Engineer: The site on the betaproteobacterial chaperone modulatory protein CbpM sets hydrophobic helical side chains among acidic ones. How does a nanobody cover the greasy part while accommodating charges that prefer water?

The target is: MSEHEIKTQFTLEELARLCAVEQEWVVHHVEEGLLIAAAGEPRFTVTTLVRARRIRQIERDYDAVPELAALVADLLEELDARRSHSR

The starting nanobody is: QVQLQESGGGLVQAGGSLRLSCAASGNISGVVVMGWYRQAPGKEREFVAGISILRTSYADSVKGRFTISRDNAKNTVYLQMNSLKPEDTAVYYCAAIDLEDVARYWGQGTQVTVSS

Predicted complex (target, then binder):
């Protein structure tokens, strides 16, 4: 039953839909080096999906351009990594 | 509230250099990212450079010519602009992102004019 499979990769269309953005938004962020795309299809990982949603939220919440939103996203990713080490 | 004050703009010949400063004051404990934008007449505002405790970021058009840096003791961010071109003519704005206020702050801007 295929609906129990864990989805680990996403197409451009799927990523854009899950982030509630236009595909052009995703393309722009890849071109600027803010998101990582693999060669070929499908192009995006779960890690990229999580990052993309965060960048979009920061752009919206702070009225921030993509490059500044990515700097904030980097800081938040560092905080998440530190919380994962709590004992 | 965060207040940002830019300085260091002016008129310079192509190939010259300027250093812009942005001093942050007020309740700055939540400010985690600062950066520079510019806007030429009739154009959209564009990103120039940004800095956090983790790294810096630059627009492709300024890489290798501009350097952003930070003086934590003075709560001031600098933009060193070398090898200036007429295309760099714009009003330069400082920006700050404050995670405690969930807000982005702007300065009033400083004019940079690069003559041929």
């Amino acid at each position: 039953m295929s609906e129990h499979e864990i989805k680990t990769q996403f197409t451009l269309e799927e990523l854009a839909r899950l982030c509630a953005v236009e595909q052009e938004w995703v393309v722009h962020h890849v071109e600027e080096g803010l998101l990582i795309a693999a060669a070929g299809e499908p192009r995006f990982t779960v890690t990229t999906l999580v990052r993309a949603r965060r960048i979009r939220q920061i752009e919206r919440d702070y009225d921030a351009v993509p490059e500044l939103a990515a700097l904030v996203a980097d800081l938040l990713e560092e905080l998440d990594a530190r919380r994962s080490h709590s004992r | 509230q965060v207040q940002l004050q830019e300085s260091g703009g002016g008129l310079v010949q192509a190939g010259g250099s300027l250093r812009l400063s942005c001093a942050a004051s007020g309740n700055i404990s939540g400010v985690v990212v600062m950066g520079w934008y510019r806007q030429a007449p009739g154009k959209e505002r564009e990103f120039v450079a940004g800095i956090s405790i983790l790294r810096t970021s630059y627009a492709d058009s300024v890489k290798g010519r501009f350097t952003i840096s930070r003086d934590n003791a003075k709560n001031t961010v600098y933009l060193q602009m070398n090898s200036l071109k007429p295309e760099d003519t714009a009003v330069y704005y400082c920006a700050a992102i404050d995670l405690e206020d969930v807000a982005r702050y702007w300065g009033q801007g400083t004019q940079v004019t690069v003559s041929s």

Analyst: We can take it one substitution at a time, comparing each variant with the parent, the best design so far. Every structure and effect here comes from a prediction model's assessment of the interface, not from measurement. Numbering runs sequentially along each chain, without an antibody scheme.

Engineer: Binder S52, in CDR2, rests against target L75. Would S52D make predicted binding worse or better?

Analyst: Far worse. The model cannot place this variant with confidence. A carboxylate beside leucine probably loses water without gaining a partner.

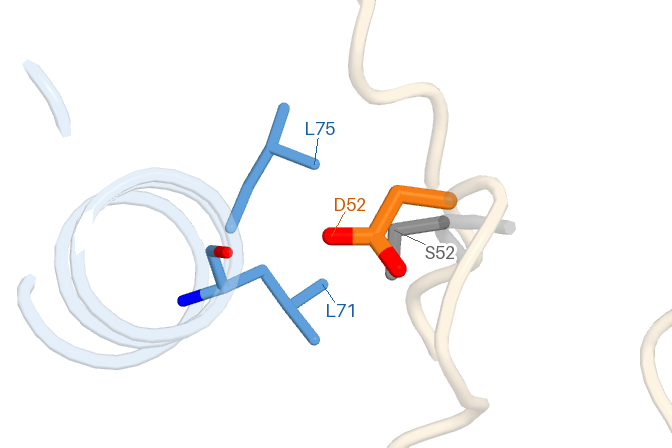
S52D beside target L71 and L75, with the old side chain gray, the new one orange and target residues blue. Here and below, any dashes link polar atoms that lie close in one sampled model; the text counts only contacts that most of the models share.

Engineer: Binder V32, in CDR1, also meets target L75. Does V32I favour binding or disfavour it?

Analyst: The prediction disfavours it. No reliable arrangement emerges, so I can only suggest that there is little room for an extra carbon.

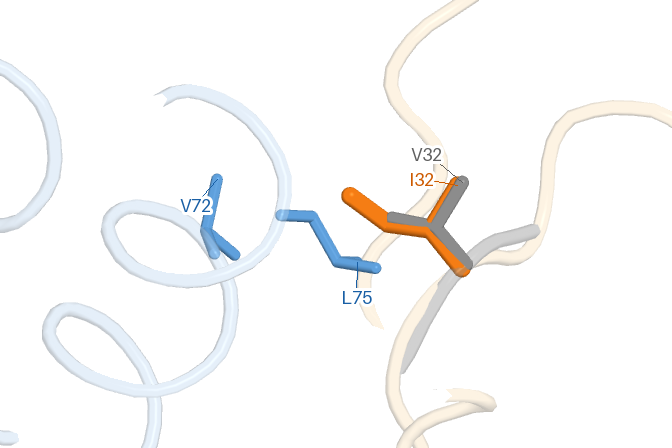
V32I with target V72 and L75.

Engineer: Back at binder S52, against target L75, is S52Y bad news for predicted binding?

Analyst: Yes, very bad. Its contacts are uncertain, but the ring is probably too large for the space serine occupies.

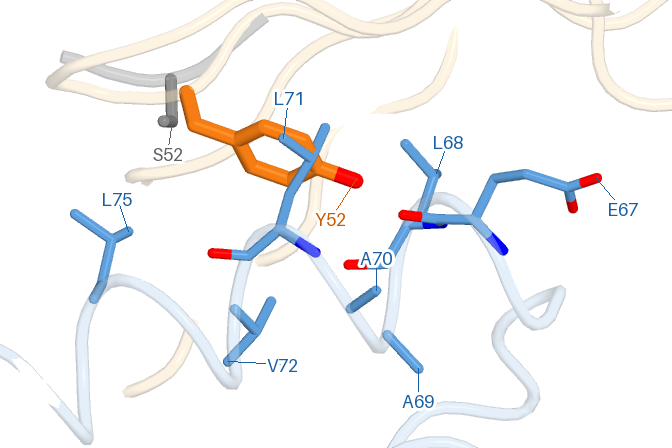
S52Y laid onto the parent's pose, with target residues including L68, L71, V72 and L75.

Engineer: S52G removes the side chain touching target L75 altogether. Would that be worse or better?

Analyst: Worse in the prediction, again with no dependable placement. Glycine may give up the contact and loosen the loop. With charge, bulk and removal all unfavourable, a small neutral side chain seems to suit this spot.

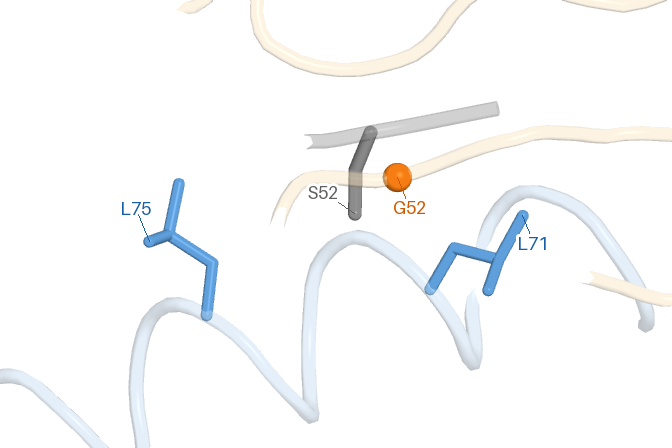
S52G with target L71 and L75.

Engineer: Binder S57, in CDR2, lies against target L71. Does S57F favour modelled binding?

Analyst: It strongly disfavours it, and the binding geometry is unresolved. Phenylalanine suits leucine chemically, so crowding is the likelier problem.

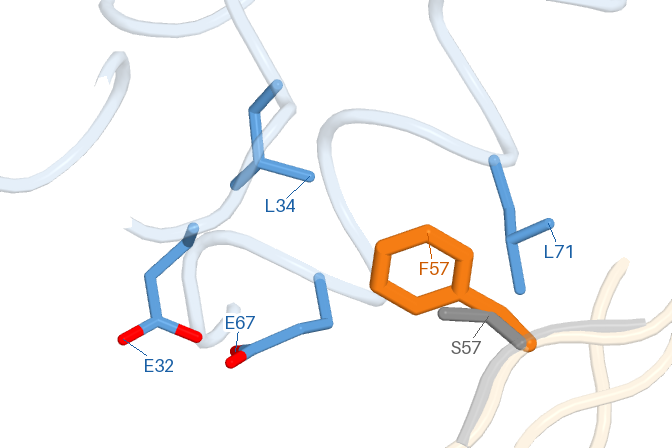
S57F laid onto the parent's pose, with target E32, L34, E67 and L71.

Engineer: Binder D98, in CDR3, only grazes target Y62. Is D98W bad news?

Analyst: Yes, binding is predicted to weaken, with no trustworthy pose. That faint contact doesn't explain the loss, though the substitution might alter the loop's shape.

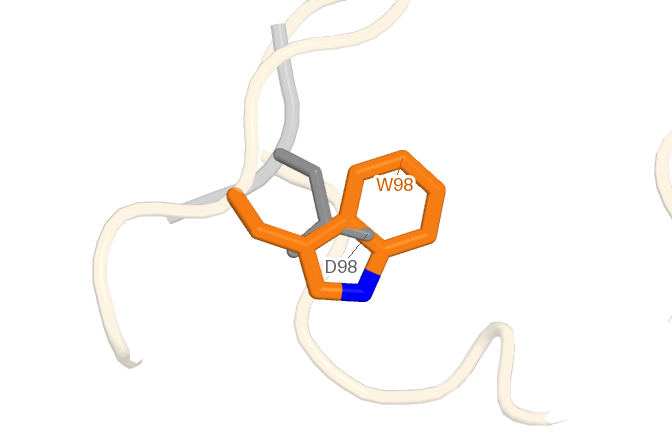
D98W, with no target residue close enough to be drawn.

Engineer: Binder V33, in CDR1, sits against target L71 and V72. Would V33R bind worse or better?

Analyst: Far worse, the model predicts, and it finds no convincing fit. A long, charged side chain is presumably hard to bury in this hydrophobic patch.

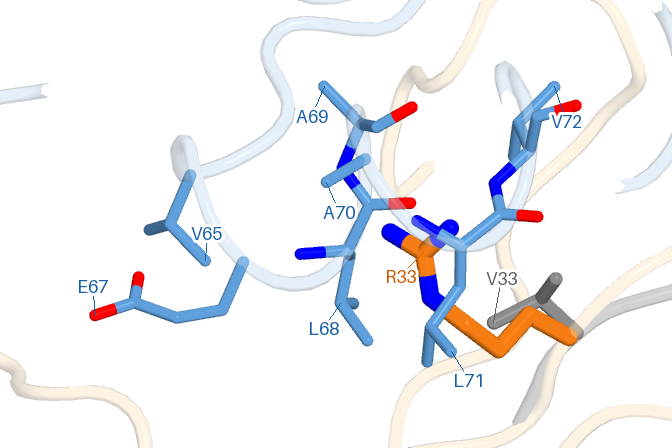
V33R laid onto the parent's pose, with target residues including L68, L71 and V72.

Engineer: Binder L99, in CDR3, contacts target Y62 and V72. Does L99P favour predicted binding or disfavour it?

Analyst: Neither, it seems, so the parent stays. Proline keeps target V72 but loses Y62. Binder V32 and R104 stop packing against target L75 and D63 respectively, while R104 gains a hydrogen bond to the target's Y62 backbone. These changes may roughly cancel.

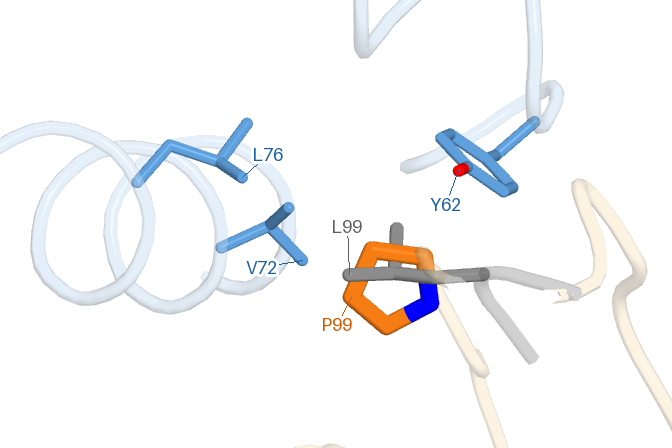
L99P with target Y62, V72 and L76.

Engineer: Binder I53, in CDR2, just brushes target L75. Is I53V bad news for expected binding?

Analyst: No, neither good nor bad, and it isn't kept. Valine brushes the same leucine, so the missing carbon probably contributes little.

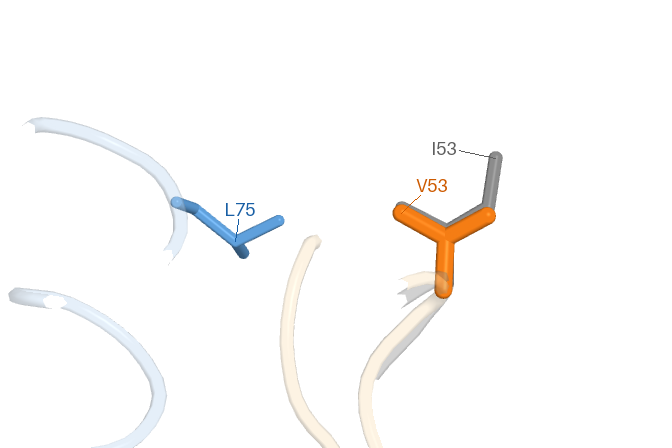
I53V with target L75.

Engineer: Binder R104, in CDR3, lies against target D63, forming a salt bridge with it and a hydrogen bond to its backbone. Would R104Y make things worse or better?

Analyst: Predicted binding is worse. The placement is uncertain, but a rigid ring may be poorly shaped to maintain hydrogen bonding with this target loop.

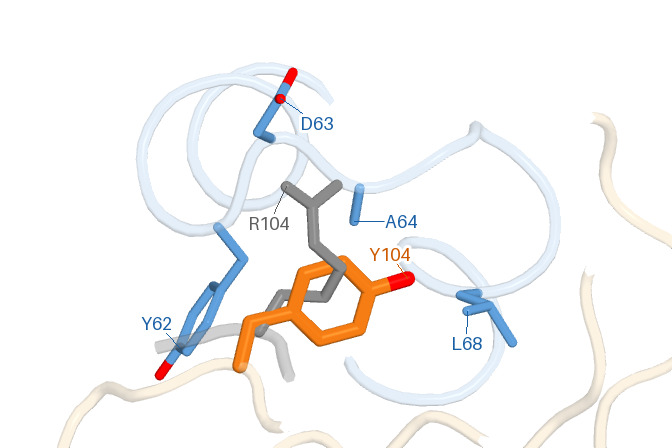
R104Y with target Y62, D63, A64 and L68.

Engineer: Return to binder L99, against target Y62 and V72. Does L99Y favour binding or disfavour it?

Analyst: The prediction favours it, and this variant becomes the parent. Y99 keeps both neighbours, reaches target L76 and hydrogen-bonds through its backbone to target Y62. Elsewhere, target L68 gains contact with binder V33 and loses it with binder F47. Binder S57 leaves target L71, and binder R55 is no longer near the like charge of target R51. Fuller coverage of the hydrophobic surface plausibly helps.

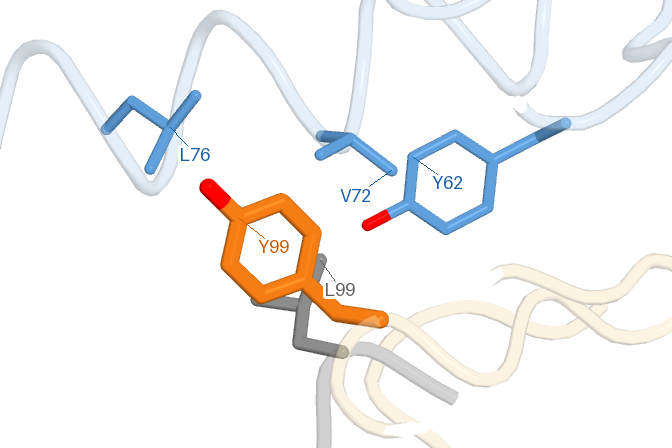
L99Y with target Y62, V72 and L76.

Engineer: In this parent, binder V102 in CDR3 touches target D61 and Y62. Is V102N bad news?

Analyst: Yes, for computed binding it is. Asparagine stays against target Y62 and hydrogen-bonds to it, but loses D61. The new bond may not repay that loss and the cost of taking an amide out of water.

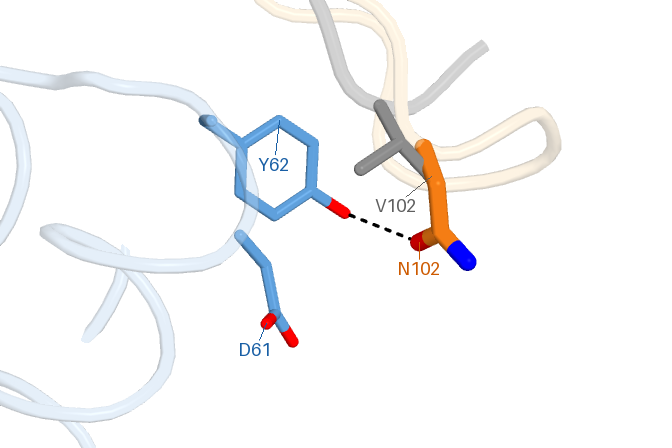
V102N with target D61 and Y62.

Engineer: Binder Y99 contacts target Y62, V72 and L76, with its backbone bonded to Y62. Would removing the hydroxyl with Y99F be worse or better?

Analyst: Worse, by prediction. Phenylalanine retains the backbone bond and target V72 and L76, but no longer packs against Y62. Binder S57 returns to target L71, and binder R55 is again near target R51. The hydroxyl has no evident bonding partner, so it may help by positioning the ring.

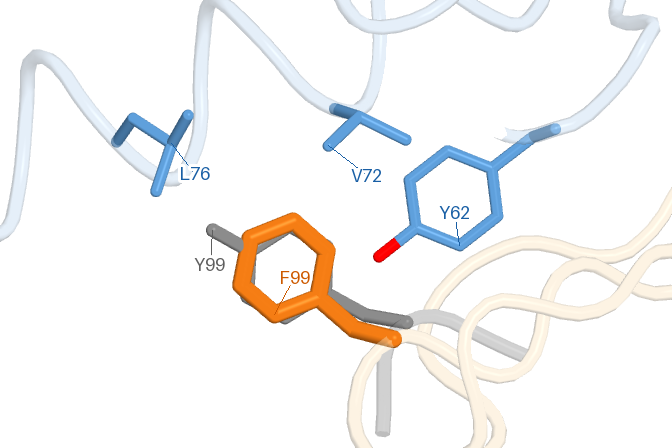
Y99F with target Y62, V72 and L76.

Engineer: Binder G35, in CDR1, scarcely reaches target L68. Does G35D favour binding or disfavour it?

Analyst: It heavily disfavours predicted binding, leaving no credible pose. Aspartate probably forces both bulk and charge into a tight, nonpolar space.

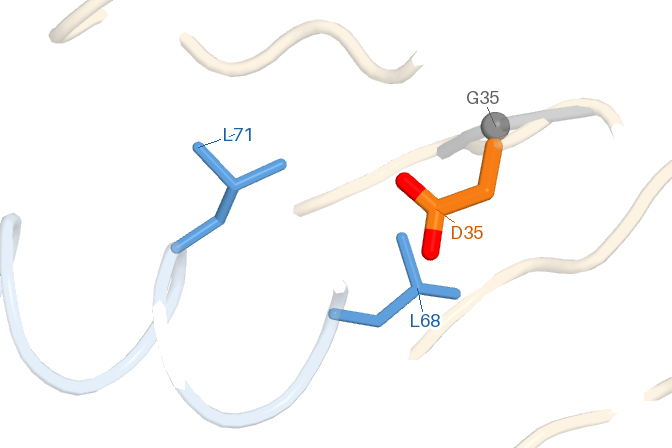
G35D laid onto the parent's pose, with target L68 and L71.

Engineer: Binder V102 still touches target D61 and Y62. Is V102R bad news?

Analyst: No, it's very good news for predicted binding, and it joins L99Y in the parent. Arginine stays against target Y62 and forms a salt bridge with D61. Its length and charge likely let it serve both neighbours, which asparagine does not.

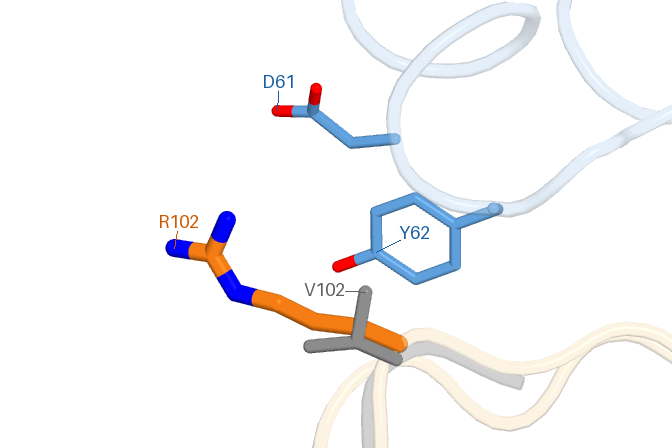
V102R with target D61 and Y62.

Engineer: Binder R104 now lies against target D63 and A64, keeps its salt bridge and hydrogen bond to D63, and bonds backbone to backbone with target Y62. Would R104S be worse or better?

Analyst: Better in the prediction, so it is carried forward. Serine gives up the salt bridge and packing, keeps the bond between backbones, and hydrogen-bonds to the backbone of target Y62 and D63. A short hydroxyl side chain may fit this loop where tyrosine cannot. Binder R102 might also make another positive charge dispensable, but no variant has serine here without it.

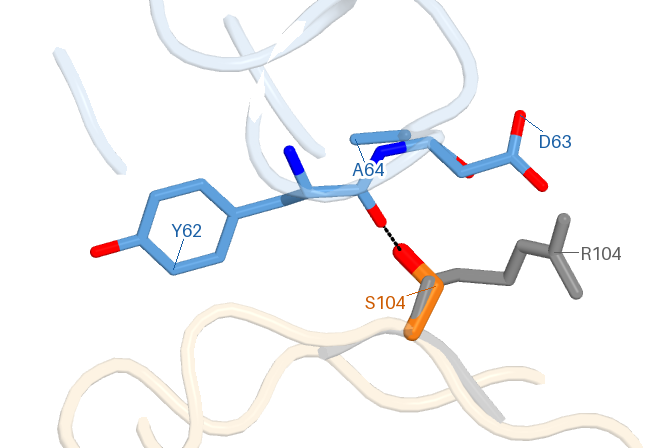
R104S with target Y62, D63 and A64.

Engineer: Which design comes out best overall?

Analyst: L99Y/V102R/R104S, which has a confidently modelled interface and is predicted to bind far better than the starting nanobody.

Its sequence is: QVQLQESGGGLVQAGGSLRLSCAASGNISGVVVMGWYRQAPGKEREFVAGISILRTSYADSVKGRFTISRDNAKNTVYLQMNSLKPEDTAVYYCAAIDYEDRASYWGQGTQVTVSS

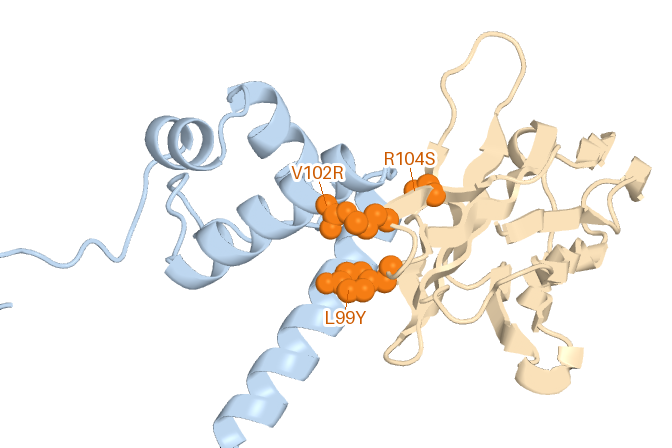
The whole final complex, with the target pale blue, the binder pale orange and the side chains of L99Y/V102R/R104S as orange spheres.

Engineer: What does this target want from a binder, then?

Analyst: The predictions favour a closely fitted hydrophobic centre. Binder V32, V33, L54, I97 and Y99 together cover target L68, L71, V72, L75 and L76, with tyrosine preferred over leucine or phenylalanine at 99. The binder's framework residues Y37, F47 and W106 extend that coverage around target V65 and E67.

Around this centre, the predictions favour arginine at binder 102 to pair with target D61 and, alongside it, serine at 104 to bond with the target's loop backbone. Binder R55 pairs with target D74, although its role, like those of L54, I97 and the framework, rests on modelled contacts alone.

They argue against charge at binder 33, 35 and 52, larger side chains at 32, 52, 57 and 98, glycine at 52, asparagine at 102 and tyrosine at 104. The favoured pattern keeps CDR1 and CDR2 compact where they meet the leucines, and uses CDR3 to extend the packing and match the polar edge.